Editing a nanobody against a Pirellulaceae protein

The target was a signal peptide and transmembrane protein from Pirellulaceae, possibly just one domain of it: MWQFQDFAAPTPGAARDQSAGQCYTAHWNADGHDWVCHTAGGSNGISFGDPDGSLHVSLLPVGDDTLPVATEQSIRGDVWNVTLPQGDSQYSLRLALRVIEATETRLVIEPTLSIQTLLLDTHPTLDLTALGDCGAIFDEGDTLGDGSPPISTVKLHGETGSIAVLLAPTDAPFTTDLRREGHLQLRLFGEFLEKGVIRKARPWIVLDRSKQGISESELQAYLKRLGETPLPLTA

The starting binder was a nanobody of 115 residues: QVQLQESGGGLVQPGGSLRLSCAASGSDDILLFSGWYRQPPGKQREWVATIYSFGVPYYADSVKGRFAISRDNAKNTVYLQMNDLKPEDTAVYYCNAKGRFSSSWGQGTQVTVSS

This is the structural model for those sequences.
Amino acid sequence: MWQFQDFAAPTPGAARDQSAGQCYTAHWNADGHDWVCHTAGGSNGISFGDPDGSLHVSLLPVGDDTLPVATEQSIRGDVWNVTLPQGDSQYSLRLALRVIEATETRLVIEPTLSIQTLLLDTHPTLDLTALGDCGAIFDEGDTLGDGSPPISTVKLHGETGSIAVLLAPTDAPFTTDLRREGHLQLRLFGEFLEKGVIRKARPWIVLDRSKQGISESELQAYLKRLGETPLPLTA
Amino acid sequence: QVQLQESGGGLVQPGGSLRLSCAASGSDDILLFSGWYRQPPGKQREWVATIYSFGVPYYADSVKGRFAISRDNAKNTVYLQMNDLKPEDTAVYYCNAKGRFSSSWGQGTQVTVSS
Repeated sequence: MWQFQDFAAPTPGAARDQSAGQCYTAHWNADGHDWVCHTAGGSNGISFGDPDGSLHVSLLPVGDDTLPVATEQSIRGDVWNVTLPQGDSQYSLRLALRVIEATETRLVIEPTLSIQTLLLDTHPTLDLTALGDCGAIFDEGDTLGDGSPPISTVKLHGETGSIAVLLAPTDAPFTTDLRREGHLQLRLFGEFLEKGVIRKARPWIVLDRSKQGISESELQAYLKRLGETPLPLTA
Repeated sequence: QVQLQESGGGLVQPGGSLRLSCAASGSDDILLFSGWYRQPPGKQREWVATIYSFGVPYYADSVKGRFAISRDNAKNTVYLQMNDLKPEDTAVYYCNAKGRFSSSWGQGTQVTVSS
């Protein structure tokens, strides 16, 4: 279950050097391993993964853009919710981060991202990113990494583990694969967003700390489950 | 690519303190997090602490309550305050930083805790 994490007092002798109290954090303990997430919005985006950063995924603004400032979090069952109202930004963002599966070695999460704007001419974008360790490589499977749209899965595997992103047919055609050597980068949205219209993206993300990684059969099983999971909004 | 310069290592008696510094330069990439790893003699490199961009710190169990990680955004520098040092803290300490597009390691700084 997600739990809020208040910052414990700093270790004696340490100075804390930022705007404390504006960062929203939660963790999920699975068999003694903490999976963590946090954000304040802004240029550093939203982060998920291991506490040490060895398996780490970010949702980042693109170019000169910034995410709106995060103003509220809540936990409802297996879902961590964060609200990032538009303010002076190009769009508002809401994140609902649901845990599909969590063990000491594996986390499967469903970030549902909802954007909306009060502006008349916007093309919001958001990057889902991960950096692998030195020598991390993408799968060379038939549908993975070949650049042919729509792409249903992307997997990056290295010494510290594996990260995979799964895209249902409702997301894959609207997601741009911008991967580079050792760098997972998937651009979400980017189409014209009409004022007042809500647009959603709902990838699944698999983080795996094991040396075995995530098998092709596991990826296909997750992709099937994702395709059978109803969208949270009926439009 | 981000360049990392560690400093602050040295020889200290048990129970003493040291402060390590890691200055980052050479890139406009936004740093998402920075951290410290250590390699004790004859052992594998192990994680010590990580600080995320908003000042959110995480620690390995072996150093909780004794070590503190912090950052100074104006100096683009990450610090590791090491208190109540023990002989088992003897290691080469490596700084690591991860940005949006690159990851970098420092060259390491030796910490020796000896009576």

The site combined strands and loops of the target. The strands supplied residues such as Val36, His38, His56, Leu60, Leu131 and His183, while the loops supplied Phe7, Cys23, Ser43, Asn44 and the stretch from Asp50 to Ser54. Numbering runs sequentially along each chain and follows no antibody scheme.

All the structures and binding effects here were predicted by computer, not measured in a laboratory. Every edit was made in the binder, and each variant was compared with the template, the best design up to that point.

The first variant changed phenylalanine 101 to tyrosine, in CDR3, and computed binding stayed about level. Phe101 only grazed the target's Leu131 and His183, and tyrosine did likewise while also brushing Arg180. The added hydroxyl found no hydrogen-bond partner on the target, and the template was kept.

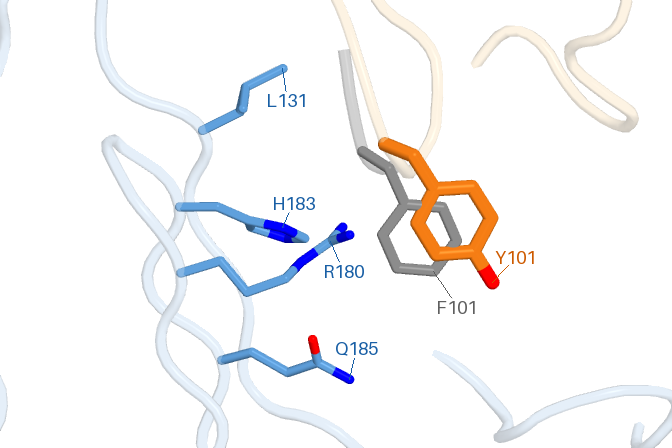
Phenylalanine 101 to tyrosine near the target's Leu131, Arg180 and His183, with the old side chain gray, the new one orange and target residues blue. Each close-up shows one of several predicted models, with close polar atoms joined by dashes; the text goes by what most predictions agree on, which may be fewer bonds.

With isoleucine 30 to arginine, in CDR1, computed binding went down. Isoleucine had lain lightly against the target's Ser43 and Asn44, and arginine made a hydrogen bond to Ser43. Elsewhere, however, the binder's Tyr52 lost its bond to the backbone of target Gly53, and the binder's Lys98 lost its hold on Leu131. The new bond at the edge may have come at the cost of the wider fit.

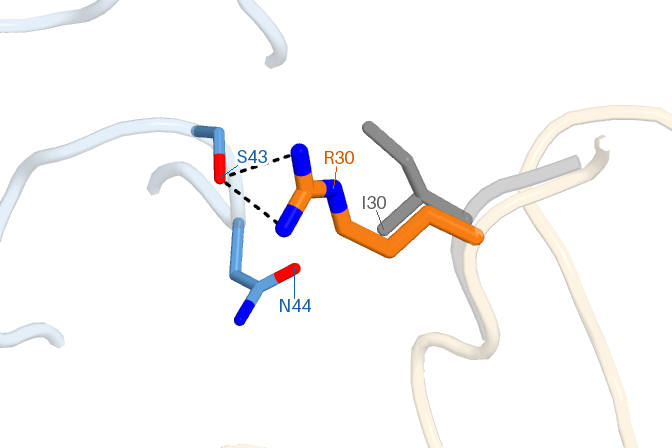
Isoleucine 30 to arginine, beside the target's Ser43 and Asn44.

Next came phenylalanine 33 to arginine, in CDR1, together with tyrosine 58 to histidine, in CDR2. Computed binding went down sharply, and the variant could not be placed reliably on the target. In the template, Phe33 rested on the target's Gly53 and His56, and Tyr58 covered Val36, His38 and Pro51. Putting a charge and a smaller polar ring into these packed positions plausibly undid the fit, though neither edit could be blamed individually.

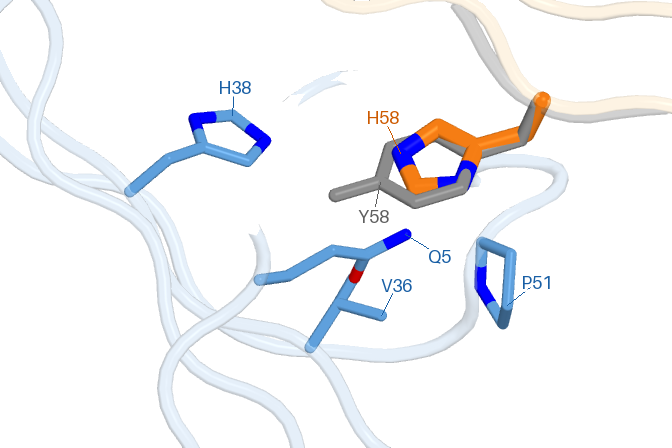
Tyrosine 58 to histidine, with the variant laid onto the template's pose near the target's Val36, His38 and Pro51.

Changing serine 103 to leucine, in CDR3, made computed binding go up. Both side chains had only a slight contact with the target's Leu131, and the binder's Lys98 actually lost its hydrogen bond to that residue's backbone. A nonpolar side chain may be a better neighbor for leucine, but the contacts did not explain the gain. This variant became the template.

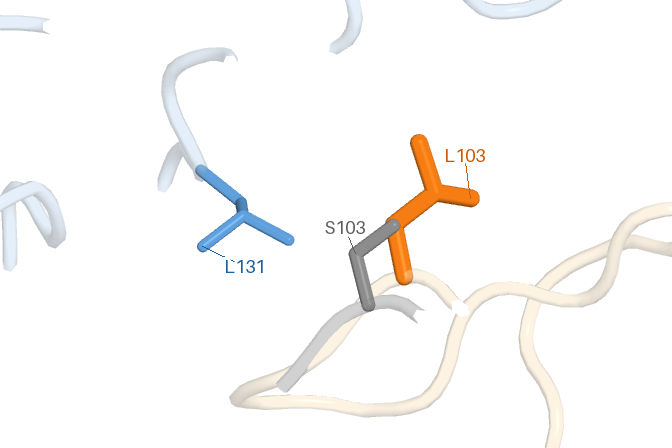
Serine 103 to leucine, next to the target's Leu131.

The following variant paired tyrosine 52 to isoleucine, in CDR2, with arginine 100 to alanine, in CDR3, and computed binding went down. Tyr52 had lain against the target's His38 and His56 and hydrogen-bonded to the backbone of Asp50, Pro51 and Gly53. Isoleucine kept only the His38 contact. Ala100 gave up arginine's contact with target Leu60 and made a backbone hydrogen bond to His183, while the binder's Lys98 gained contacts with Gly53, Ser54 and His56. These gains apparently did not offset the lost side chains, whose separate costs were unknown.

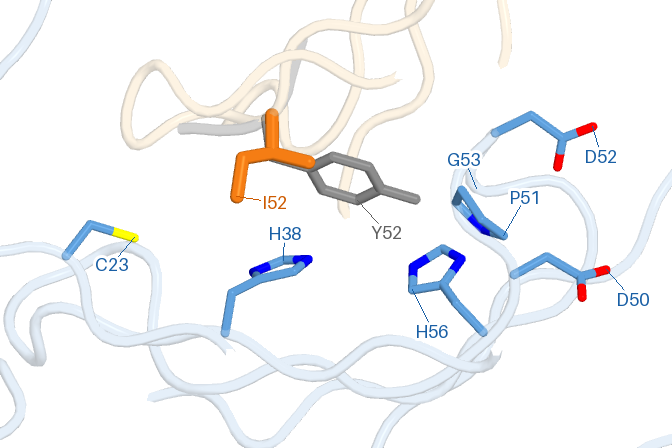
Tyrosine 52 to isoleucine, among the target's His38, His56 and Asp50 to Gly53.

Leucine 31 to isoleucine, in CDR1, left computed binding essentially unchanged. Either isomer just skimmed the target's Asn44, so the branching of the side chain seemed to matter little. The binder's Phe54 picked up a contact with target Ala20, to no evident benefit, and Leu31 stayed.

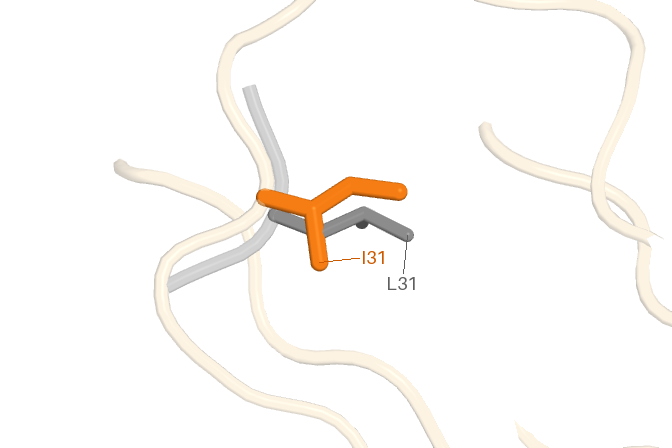
Leucine 31 to isoleucine, with no target residue close enough to be drawn.

When tyrosine 52 to histidine was tried, computed binding went down. Histidine lay against the target's His38 and hydrogen-bonded to it, but lost His56 and the bonds to the loop from Asp50 to Gly53. The binder's Val56 also left target Cys23, although Lys98 and Arg100 gained hydrogen bonds to Leu131 and His183, respectively. Like isoleucine, the smaller ring seemed unable to span the space between the target's two histidines.

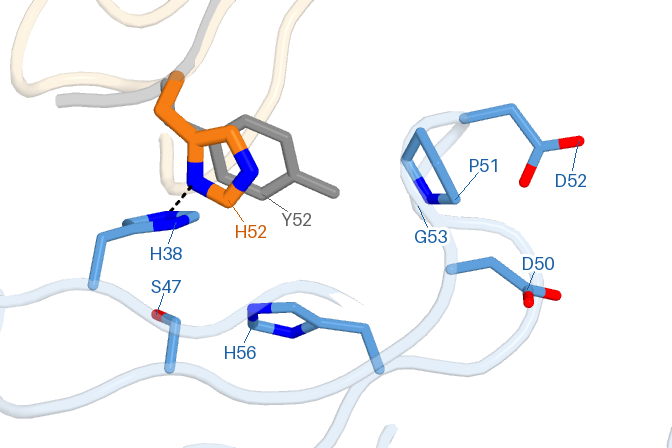
Tyrosine 52 to histidine, with the target's His38, His56 and Asp50 to Gly53.

Phenylalanine 101 to leucine was then combined with leucine 103 to tryptophan, and computed binding went down by a large margin. In this template Phe101 sat firmly against the target's Arg180 and His183, which leucine merely brushed. Trp103 made fuller contact with target Leu131 than leucine had. The missing ring at 101, the added bulk at 103, or both could have been responsible.

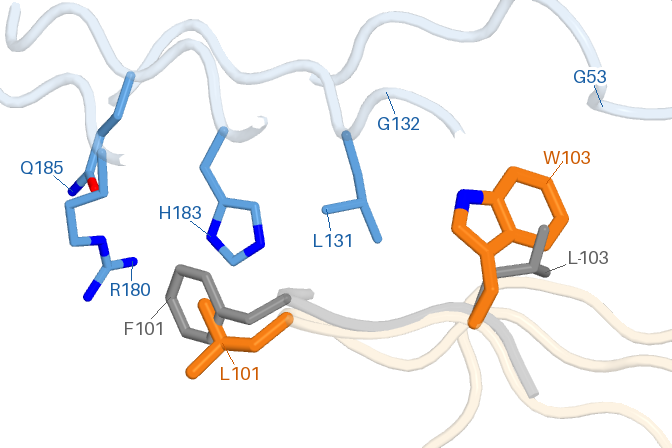
Phenylalanine 101 to leucine and leucine 103 to tryptophan, near the target's Leu131, Arg180 and His183.

With phenylalanine 33 to leucine, computed binding went up. Leucine kept the contact with the target's His56 and gave up the one with Gly53. The binder's Lys98 now hydrogen-bonded to the backbone of both Gly53 and Leu131. One reading is that the smaller side chain preserved nonpolar packing while leaving room for the lysine to reach the loop. Leu33 joined Leu103 in the template.

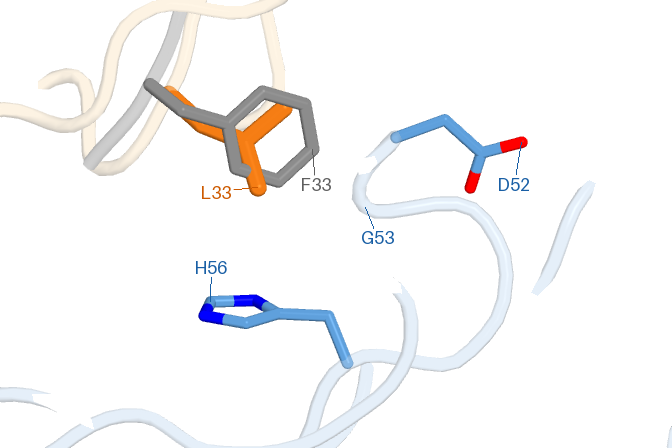
Phenylalanine 33 to leucine, beside the target's Asp52, Gly53 and His56.

Leucine 103 to methionine made no real difference to computed binding. Both residues sat at the fringe of the target's Leu131, Gly132 and Asp133. A medium-sized nonpolar side chain of either shape seemed to serve, and leucine was retained.

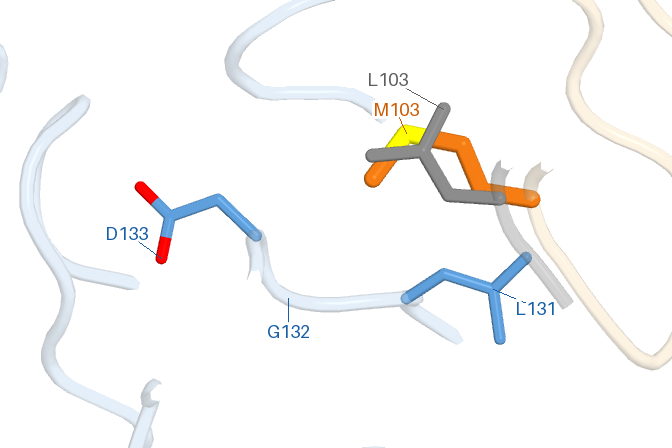
Leucine 103 to methionine, alongside the target's Leu131, Gly132 and Asp133.

Another variant made two neighboring edits in CDR2, serine 53 to glycine and phenylalanine 54 to proline. Computed binding went up. Glycine lost serine's hydrogen bond to the target's Asn44 and stayed only loosely in touch with it. Proline kept phenylalanine's contacts with Cys23 and Asn44 but dropped His38, Thr39 and Ala40. Meanwhile the binder's framework Tyr37 gained a hydrogen bond to the backbone of target Asp52. Glycine permits unusual backbone angles and proline restricts them, so the pair may have shaped a turn that seated the binder better. Neither was tested alone, and both entered the template.

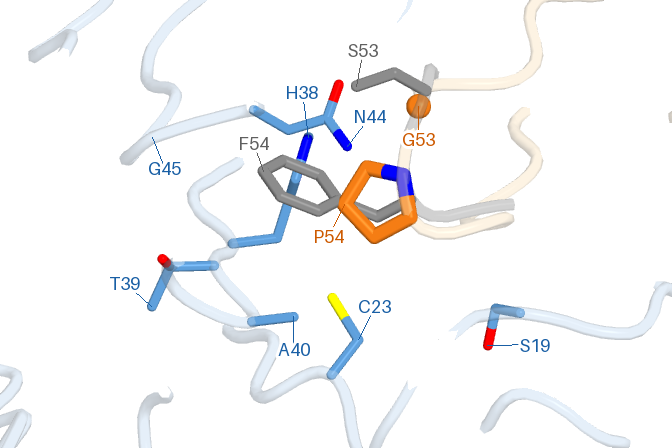
Serine 53 to glycine and phenylalanine 54 to proline, near the target's Cys23, His38, Ala40 and Asn44.

After glycine 99 to proline, in CDR3, computed binding went down. Glycine had a faint contact with the target's Leu131, and proline had no consistent contact at all. So small a loss hardly accounted for the result, and proline may instead have strained a loop whose neighboring residues, Lys98 and Arg100, both engaged the target.

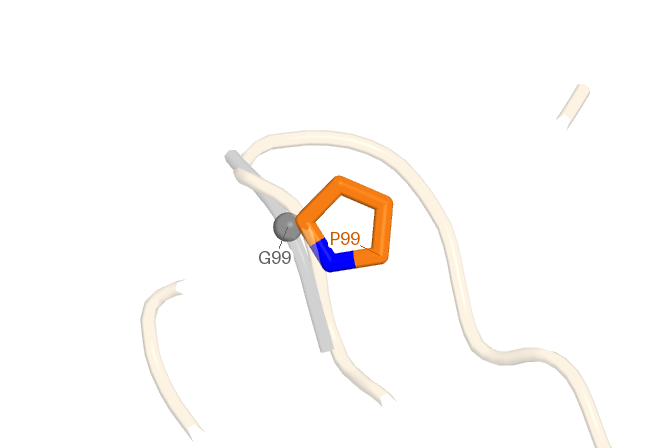
Glycine 99 to proline, with no target residue near enough to be shown.

Phenylalanine 101 to tyrosine was tried again on the current template, and computed binding held steady. Both rings now lay against the target's His183, and the hydroxyl again added no bond to the target. Phe101 remained.

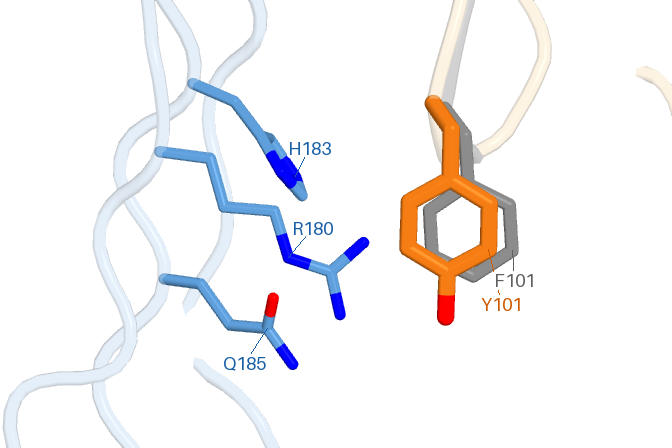
Phenylalanine 101 to tyrosine, with the target's Arg180, His183 and Gln185.

For tyrosine 52 to phenylalanine, computed binding was about the same. The hydrogen bonds to the backbone of the target's Asp50, Pro51 and Gly53 disappeared, but the ring still reached His38 and His56 and also rested on Pro51 and Gly53. Set beside the isoleucine and histidine variants, this suggested that the six-membered aromatic ring mattered more than the hydroxyl. The template kept Tyr52.

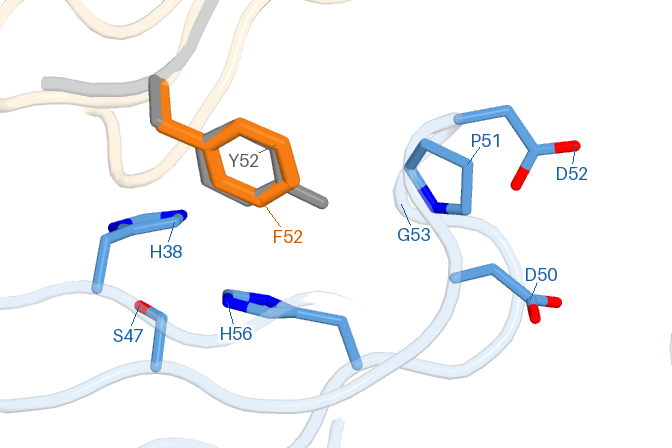
Tyrosine 52 to phenylalanine, among the target's His38, Pro51, Gly53 and His56.

The best design therefore carried phenylalanine 33 to leucine, serine 53 to glycine, phenylalanine 54 to proline and serine 103 to leucine. Its computed binding was far above that of the starting nanobody, and its interface was predicted with confidence.

Its sequence was: QVQLQESGGGLVQPGGSLRLSCAASGSDDILLLSGWYRQPPGKQREWVATIYGPGVPYYADSVKGRFAISRDNAKNTVYLQMNDLKPEDTAVYYCNAKGRFSLSWGQGTQVTVSS

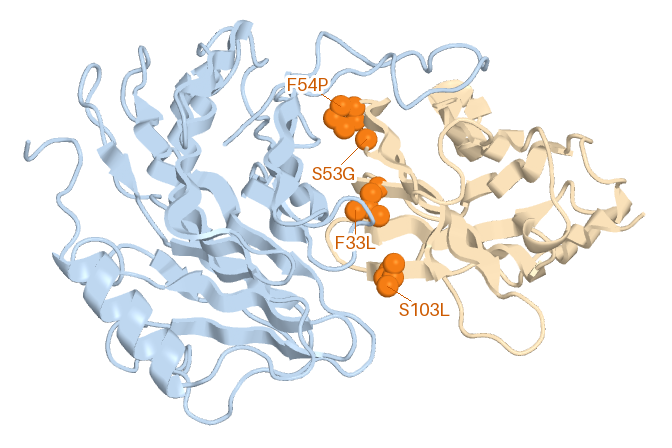
The whole final complex, with the target pale blue, the binder pale orange and the side chains that differ from the start as orange spheres.

What did this target want from a binder? At the center, the predictions favored tyrosine or phenylalanine at binder position 52, spanning the target's His38 and His56, and leucine at 33 against His56. Around these, the binder's Tyr37, Trp47 and Thr50 held target Asp52, Tyr58 covered Val36 and Pro51, and Val56 and Pro57 met Phe7. Of those supporting residues only Tyr58 was edited, and only in a pair, so their roles rested mainly on modelled contacts. Glycine and proline were favored together at 53 and 54, facing the target's Asn44 and Cys23.

In CDR3, the predictions favored glycine over proline at 99, an aromatic ring at 101 against the target's His183, and leucine or methionine at 103 near Leu131. The binder's Lys98 bridged the target's Gly53 and Leu131, and Arg100 reached Leu60. The predictions argued against arginine at 30 and histidine at 52, and against three pairings: Arg33 with His58, Ile52 with Ala100, and Leu101 with Trp103. A new hydrogen bond was by itself a poor guide to computed binding, and the favored designs kept the central packing against the target's histidines intact.